# Designing a Minibinder Against an ArsR-Type Domain

## The target and its site

The target was an HTH arsR-type domain-containing protein; domains of this family are best known from bacterial transcription regulators that bind DNA. The binder was a small protein of three helices.

Target sequence: MTEHQTTARALAALGHDTRLAIFRLLVRAGEDALTVGEIGAHLNAAPSTLAHHLGALVDAGLIIQRRDGRNIVNRVDFDVMRATLSFLTSECCTGVSLLKETAA

Starting binder sequence: SSEVKAMLKVFKILQEILEDLGENGKDKELIEQFEKVADFLEKNADKFPEEDQEEFKKIAKKMKKILKRIEKR

Structure prediction before any mutation:
Amino acid sequence: MTEHQTTARALAALGHDTRLAIFRLLVRAGEDALTVGEIGAHLNAAPSTLAHHLGALVDAGLIIQRRDGRNIVNRVDFDVMRATLSFLTSECCTGVSLLKETAA
Amino acid sequence: SSEVKAMLKVFKILQEILEDLGENGKDKELIEQFEKVADFLEKNADKFPEEDQEEFKKIAKKMKKILKRIEKR
Repeated sequence: MTEHQTTARALAALGHDTRLAIFRLLVRAGEDALTVGEIGAHLNAAPSTLAHHLGALVDAGLIIQRRDGRNIVNRVDFDVMRATLSFLTSECCTGVSLLKETAA
Repeated sequence: SSEVKAMLKVFKILQEILEDLGENGKDKELIEQFEKVADFLEKNADKFPEEDQEEFKKIAKKMKKILKRIEKR
């Protein structure tokens, strides 16, 4: 899978309000991984709803899930985050020209 | 255009993520990438359609404030 496709999937995944809220909470948690229960407590969200959105974030490559005893813990994949920003600064941002933005 | 509006949404999301990193951001390579994004926006805001320029400028300004705070740590 190319960096372009991975970046597009990551950005698309963050375009959903609930997924963005989860991701931002995990960014704030830094290297401290959070369980589904901890995320739910912070966001006042049901575990089944969170599991769905966490799965989407894993599929997009934005978070890593790890087993910790009986629990699954979640944290941001900062390598993917860096790759996403690198793509934007090298490919997408340099392609933004007012003369070229008349495309549908 | 729809492409410019999509770009605005992406950069707004990035600014919000940077806000969350700001107090705990220790990944120097990631911070450098955010600096490049903020620099791009600052230098190029005037190249976007006039109705969108102020929003891009606001995003760049907010990002630069956060980045300056991180740099001083």

The site lay mainly on target helices. Its greasy part included L11, L14, L20, F23, V27, F78, M81 and L85, while R24, R28 and R82 added positive charge. The binder covered it with helix 1, helix 2 and the loop between them. Structures and outcomes alike were computed, not measured, so every effect below is a plausible prediction that still awaits a test.

Each mutant was compared with the template, the best design so far. A mutant replaced the template only if it was predicted to be better.

## 1. M7->N/I17->W/F48->W

This mutant joined two mutations in helix 1, M7->N and I17->W, to F48->W in a loop. Together they were predicted to be highly damaging. In the template, binder I17 packed against target F23, V27 and M81, whereas binder M7 and F48 had no steady target contact. The mutant gave no reliable binding arrangement, so its new contacts could not be read. Tryptophan is much larger than isoleucine, and may have been too bulky for that greasy spot. The template stayed as it was.

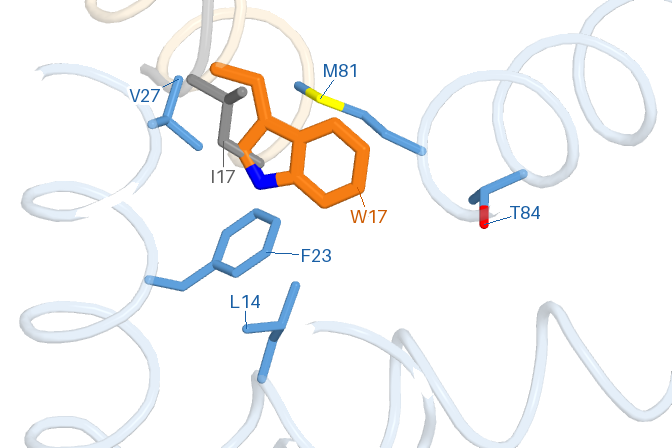
Close-up of I17->W, with the old side chain in gray, the new one in orange and target residues L14, F23, V27, M81 and T84 in blue. Here and below, any dashes link polar atoms that lie close in one sampled model; the text goes by what most predictions agree on, which may be fewer bonds.

## 2. V10->I/D20->K/F34->L

Here V10->I and D20->K changed helix 1, and F34->L changed helix 2. Predicted binding was strongly reduced. Binder D20 had formed salt bridges with target R24 and R28 while also touching V27. Binder V10 had rested on target L11, and binder F34 on target L85. No trustworthy pose came back for the mutant. A likely reason is charge: lysine at position 20 would repel the arginines that aspartate attracted. The template was kept.

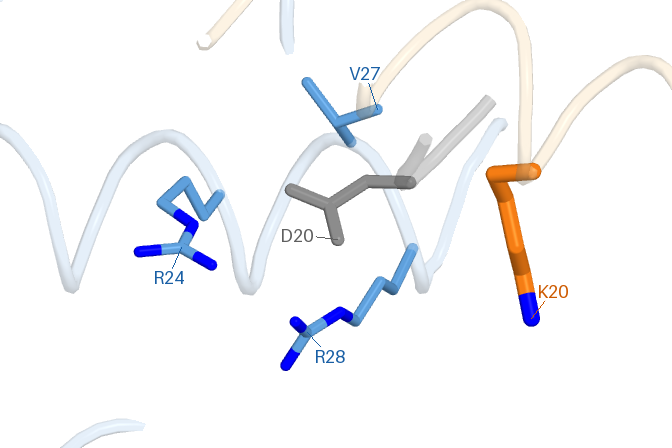
Close-up of D20->K beside target residues R24, V27 and R28.

## 3. D20->N/L30->A/F34->V

The next mutant kept position 20 polar but neutral with D20->N, and trimmed two helix 2 side chains with L30->A and F34->V. It was a far poorer predicted binder. Besides the salt bridges of binder D20, the template had binder L30 packed among target F78, M81, R82 and L85, with binder F34 also on L85. The model could not place the mutant with confidence. Lost charge and lost greasy surface could both have contributed, and this mutant cannot separate them. The template did not change.

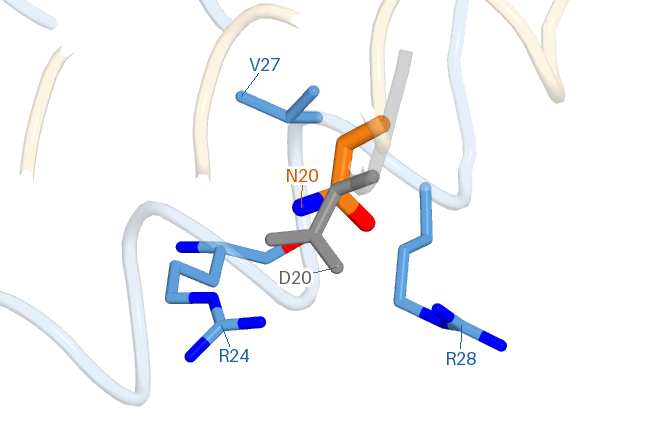
Close-up of D20->N, laid onto the earlier design's pose, beside target residues R24, V27 and R28.

## 4. I13->M/E16->Y/L21->V

All three mutations sat in helix 1: I13->M, E16->Y and L21->V. They were predicted to be tolerated, with binding about the same. Binder M13 still packed on target L14 and L20, as isoleucine had. Binder Y16 lost the salt bridge to target R24 but stayed against it, while the neighboring binder E19 formed a salt bridge with that arginine. Binder V21 made only slight contact with target V27, and binder I17 moved from V27 to L20. The new salt bridge from E19 may have offset the charge lost at position 16. With no gain, the template remained.

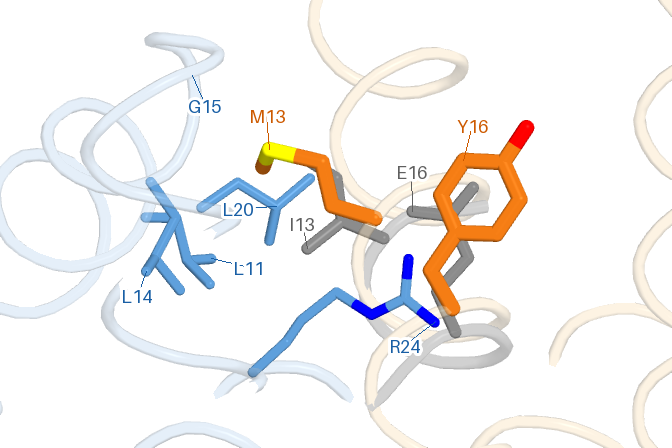
Close-up of I13->M and E16->Y beside target residues L11, L14, G15, L20 and R24.

## 5. E16->Q/D20->H/F34->R

This mutant carried E16->Q and D20->H in helix 1 and F34->R in helix 2. The combination was computed to be very unfavorable. In the template, binder E16 and D20 both formed salt bridges with target R24, D20 also reached R28, and binder F34 packed on L85. No dependable pose was found for the mutant. Two acids facing arginines were gone, and a charged arginine had replaced a greasy ring, so a poorer chemical match is a reasonable inference. The template carried on.

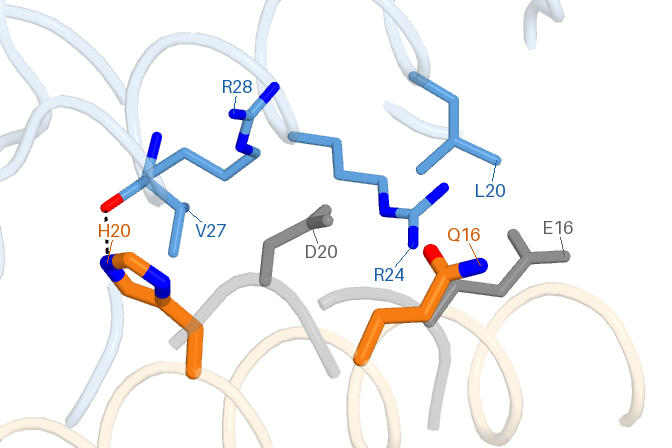
Close-up of D20->H and E16->Q beside target residues L20, R24, V27 and R28.

## 6. E16->V/D20->A/D27->V

E16->V and D20->A fell in helix 1, and D27->V in the following loop. Together they were predicted to diminish binding, though less drastically than the previous set. Binder V16 still touched target R24 and added L20, and binder A20 still touched R24, V27 and R28, but neither could form a salt bridge. Binder V27 lost its salt bridge and its contact with target R82. The whole pose shifted, and binder L30 gave up target F78 and M81. Losing three negative charges beside arginines probably explains much of the drop. The template stood.

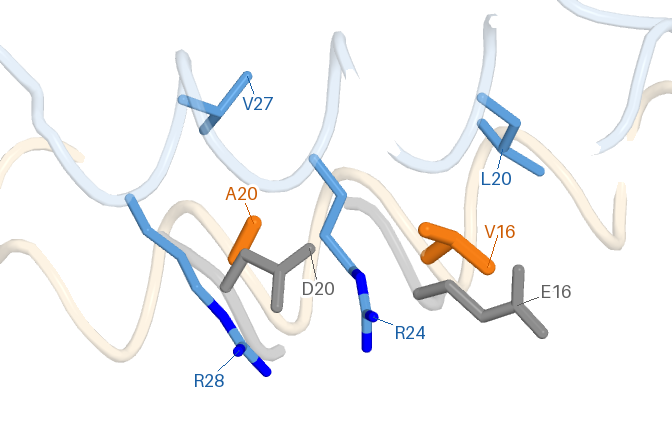
Close-up of D20->A and E16->V beside target residues L20, R24, V27 and R28.

## 7. V10->W/I13->L/D27->Y

Two greasy helix 1 positions changed, V10->W and I13->L, along with D27->Y in the loop. Predicted binding was greatly reduced. Before the change, binder V10 packed on target L11, I13 on L14 and L20, and D27 formed a salt bridge with R82. The mutant had no well-defined pose. Tyrosine cannot replace aspartate's negative charge, and tryptophan is far bulkier than valine; either could have hurt. The template was retained.

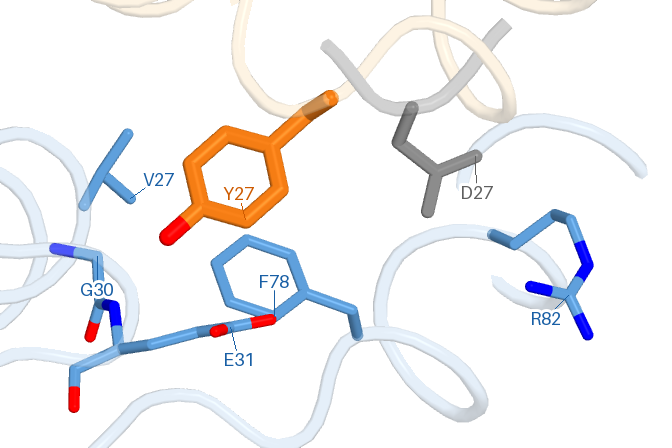
Close-up of D27->Y beside target residues V27, G30, E31, F78 and R82.

## 8. F11->L/L14->W/L30->W

F11->L and L14->W altered helix 1, and L30->W altered helix 2. The result was predicted to be severely damaging. Even so, binder W14 touched more of the target than leucine had, reaching M81, T84 and L88 as well as L85. Elsewhere contact was lost: binder L11 no longer met target C93, binder W30 no longer met L85, and binder I17 left V27. The bulky tryptophans may have disturbed the fit around them, so broader contact at one position did not mean better predicted binding. The template was unchanged.

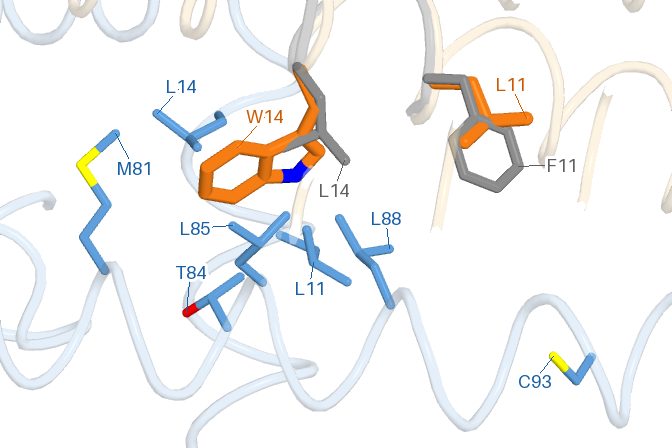
Close-up of L14->W and F11->L beside target residues L11, L14, M81, T84, L85, L88 and C93.

## 9. M7->L/K36->R/F48->K

M7->L lay in helix 1, K36->R in helix 2 and F48->K in a loop. Predicted binding was essentially unchanged. Binder L7, like methionine, had no steady target contact. Binder R36 met target T89 only lightly, where lysine had packed on it, and binder K48 came just within reach of S97. Binder N24 gained packing on target R28, while binder Q33 lost S86. These positions sat at the margin of the interface, which probably explains the small effect. The template stayed.

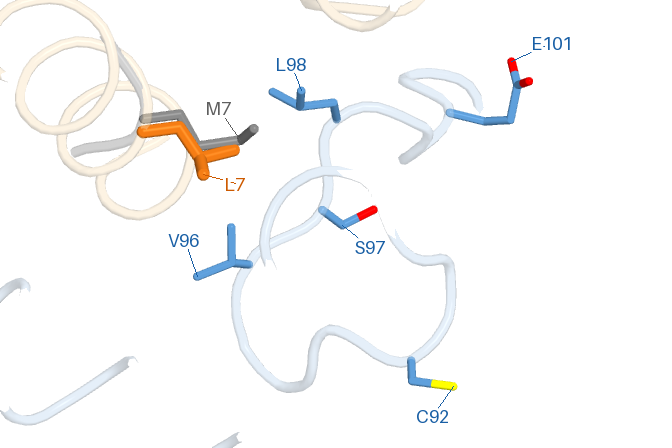
Close-up of M7->L beside target residues C92, V96, S97, L98 and E101.

## 10. E3->Y/M7->K/D20->Y

All of these mutations were in helix 1: E3->Y, M7->K and D20->Y. This was a much poorer predicted binder. Binder E3 and M7 had no steady target contact in the template, but D20 held its salt bridges with target R24 and R28. The mutant's pose was too uncertain to interpret. Tyrosine is polar but uncharged, so the loss of aspartate's charge is the likeliest cause, though the other two mutations were not tested apart. The template persisted.

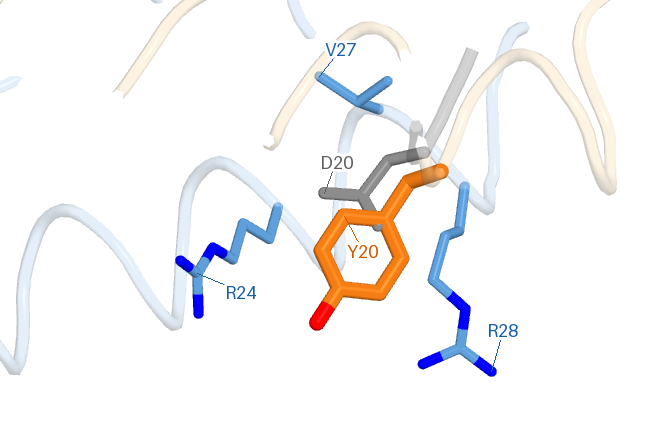
Close-up of D20->Y beside target residues R24, V27 and R28.

## 11. S2->A/F11->Y/L14->Y

S2->A, F11->Y and L14->Y were all in helix 1, and together they were computed to be unfavorable. Several new contacts appeared nonetheless. The side chain of binder Y11 made a hydrogen bond to the backbone of target L88, and binder Y14 packed on L11, L85 and L88 with a hydrogen bond to T84. Against this, binder E29 lost its salt bridge with target R82, and binder D20 lost its contact with V27. That lost salt bridge may account for part of the drop, but the contacts do not settle the matter. The template held.

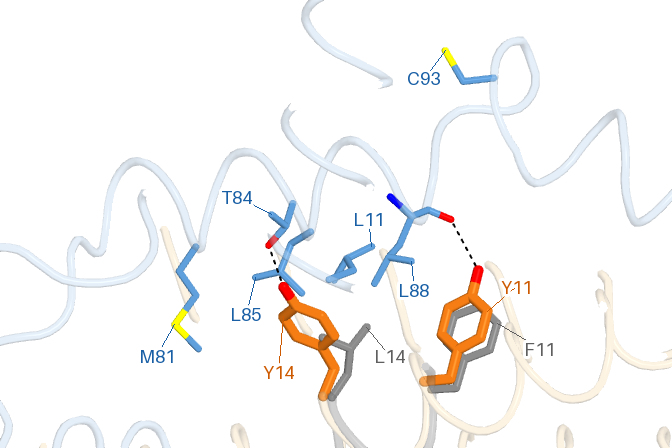
Close-up of L14->Y and F11->Y beside target residues L11, M81, T84, L85, L88 and C93.

## 12. E16->D/E29->A/K36->R

E16->D was in helix 1, with E29->A and K36->R in helix 2. The set was predicted to be tolerated, leaving binding much as before. Binder D16 kept both the packing and the salt bridge with target R24. Binder A29 still touched target R82 but lost its salt bridge, and binder R36 again met T89 only lightly. Binder D27 still paired with R82, which may be why losing the charge at position 29 cost so little. The template was not replaced.

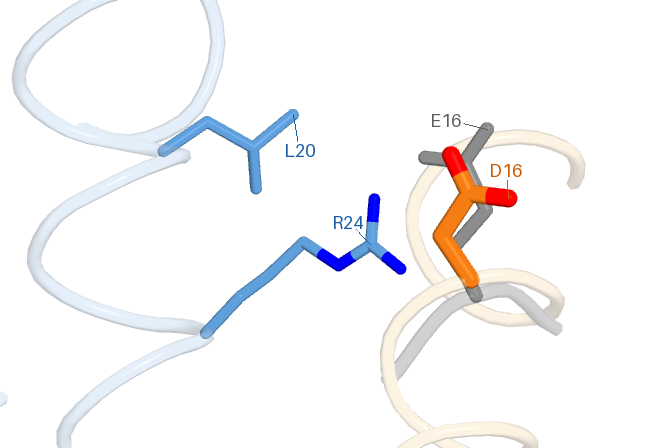
Close-up of E16->D beside target residues L20 and R24.

## 13. V10->I/Q33->K/F40->M

V10->I extended a greasy side chain in helix 1, while Q33->K and F40->M changed helix 2. The mutant was predicted to be advantageous. Binder I10 kept its packing on target L11. Binder K33 kept L85 and S86, added packing on R82, and made a hydrogen bond to S86. Binder M40 left C93 for light contact with L88 and T89. Binder K9 gained target G15, while I17 lost V27. The added contacts of K33 may have helped, but no single mutation can be credited. All three were carried forward into a new template with I10, K33 and M40.

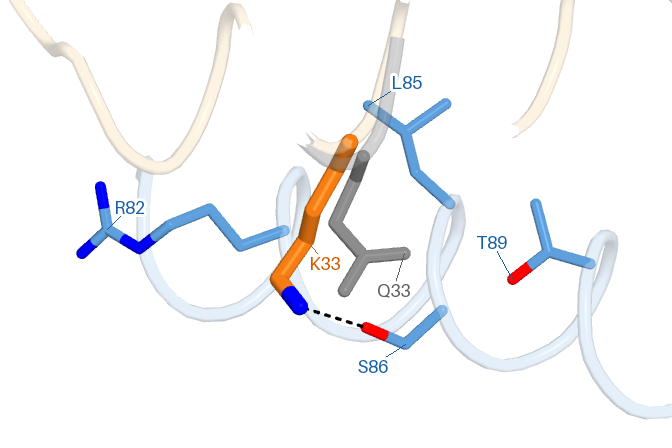
Close-up of Q33->K beside target residues R82, L85, S86 and T89.

## 14. F11->Y/K33->R/K36->Q

On the new template, F11->Y changed helix 1, and K33->R and K36->Q changed helix 2. Predicted binding was about the same. Binder R33 matched lysine, packing on target R82, L85 and S86 with a hydrogen bond to S86. Binder Q36 touched target T89 only slightly, and position 11 had no steady target contact before or after. Arginine and lysine are both long and positively charged, which fits the even result. The template kept K33.

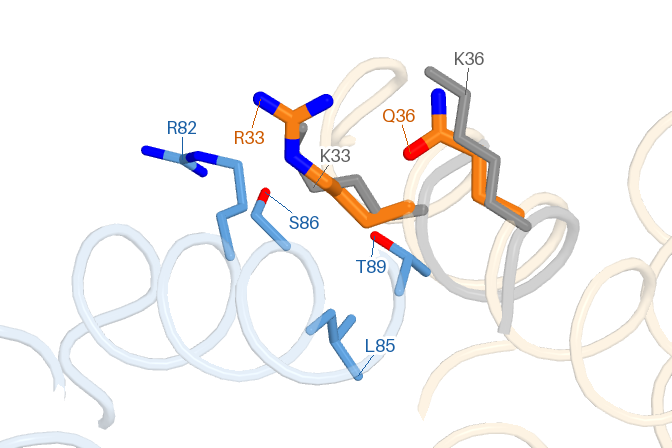
Close-up of K33->R and K36->Q beside target residues R82, L85, S86 and T89.

## 15. I13->V/D20->W/V37->T

I13->V and D20->W altered helix 1, and V37->T altered helix 2. They were predicted to be strongly damaging. The template had binder I13 on target L14 and L20, D20 in salt bridges with R24 and R28, and V37 on T89. No credible pose emerged for the mutant. Tryptophan is both large and uncharged, so it probably suited this arginine-rich spot badly. The template was left alone.

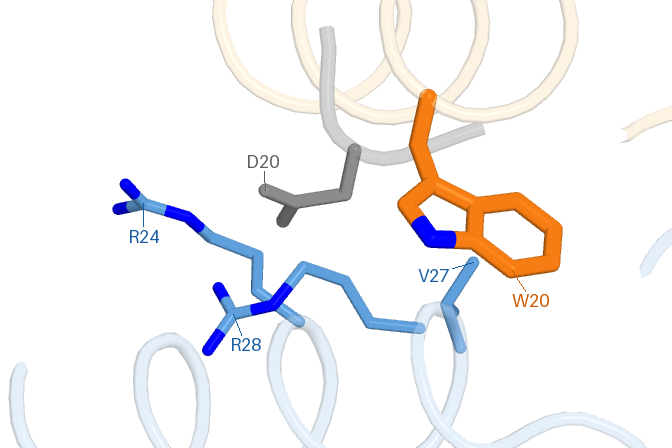
Close-up of D20->W beside target residues R24, V27 and R28.

## 16. E29->D/K36->R/K72->S

E29->D and K36->R were in helix 2, and K72->S was in helix 3, away from the target. This was a better predicted binder. Binder D29 kept the salt bridge with target R82 but no longer packed on it, and R36 had only light contact with T89. Binder L21 gained target F78, while binder L30 lost M81 and K33 lost its hydrogen bond to S86. These mixed changes do not explain the improvement. D29, R36 and S72 all joined the template.

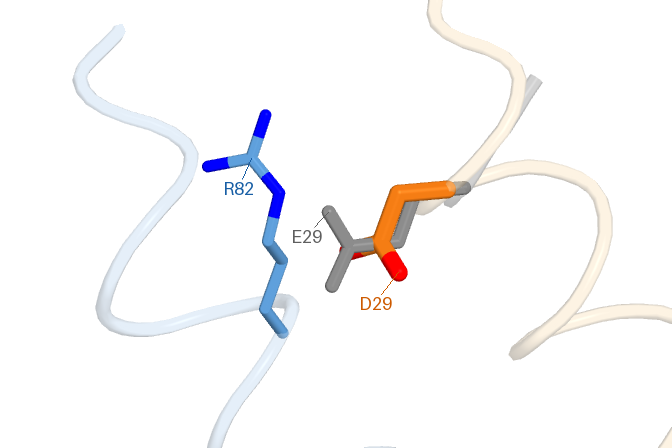
Close-up of E29->D beside target residue R82.

## 17. N24->I/G25->N/K61->R

N24->I and G25->N changed the loop after helix 1, and K61->R changed helix 3. Predicted binding fell sharply. The side chain of binder N24 had made a hydrogen bond to the backbone of target R28; binder I24 packed on R28 instead. Positions 25 and 61 had no steady target contact before or after, and binder M7 lost target L99. Isoleucine's side chain cannot form hydrogen bonds, a likely part of the loss, although G25->N may also have affected the loop. The template was unchanged.

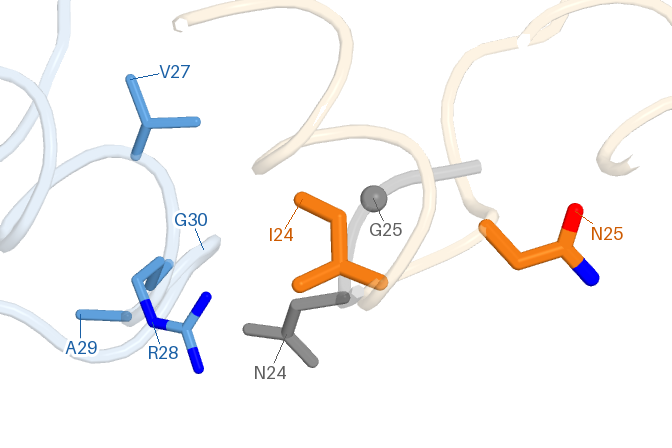
Close-up of N24->I and G25->N beside target residues V27, R28, A29 and G30.

## The final design

The best design was therefore the template from mutant 16, carrying V10->I, E29->D, Q33->K, K36->R, F40->M and K72->S. It was predicted to be a far better binder than the start.

Final binder sequence: SSEVKAMLKIFKILQEILEDLGENGKDKDLIEKFERVADMLEKNADKFPEEDQEEFKKIAKKMKKILKRIESR

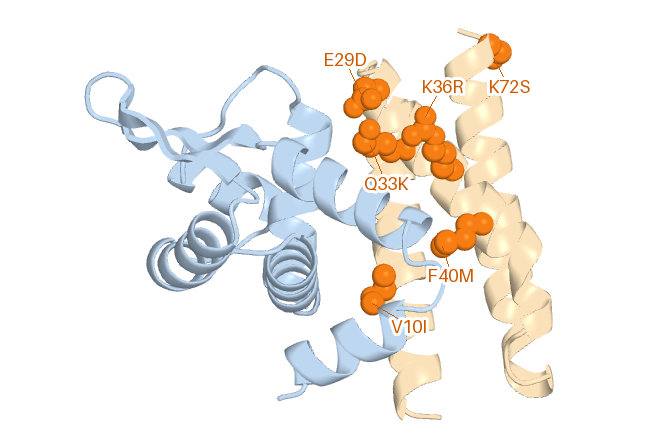
The whole final complex, with the target in pale blue, the binder in pale orange and the side chains that differ from the start as orange spheres.

## What this target wants from a binder

The predictions favor an acid at binder position 20, facing target R24 and R28. Every replacement there, whether positive, neutral, small or aromatic, came in a poorer mutant, though always with other mutations. Position 16 was more forgiving: aspartate and tyrosine were both tolerated while D20 was present. Near target R82, aspartate at position 27 looks worth keeping, while position 29 accepted alanine and carried aspartate in the final design.

The greasy core favors medium-sized aliphatic side chains at binder positions 10, 13, 14, 17, 21 and 30. Methionine at 13 and valine at 21 were tolerated. Every mutant containing a new tryptophan was predicted to be much poorer, so that residue is best avoided here, even where it seems to add contact. Phenylalanine at 34 is a sensible default, but its replacements were never tested without a change at D20.

At position 33, a long, positively charged side chain is favored, with lysine and arginine about equal. Asparagine at 24 is worth keeping for its hydrogen bond, with some doubt because its loop neighbor changed too. Position 36 was permissive, making it a better place to vary than the acidic and greasy center.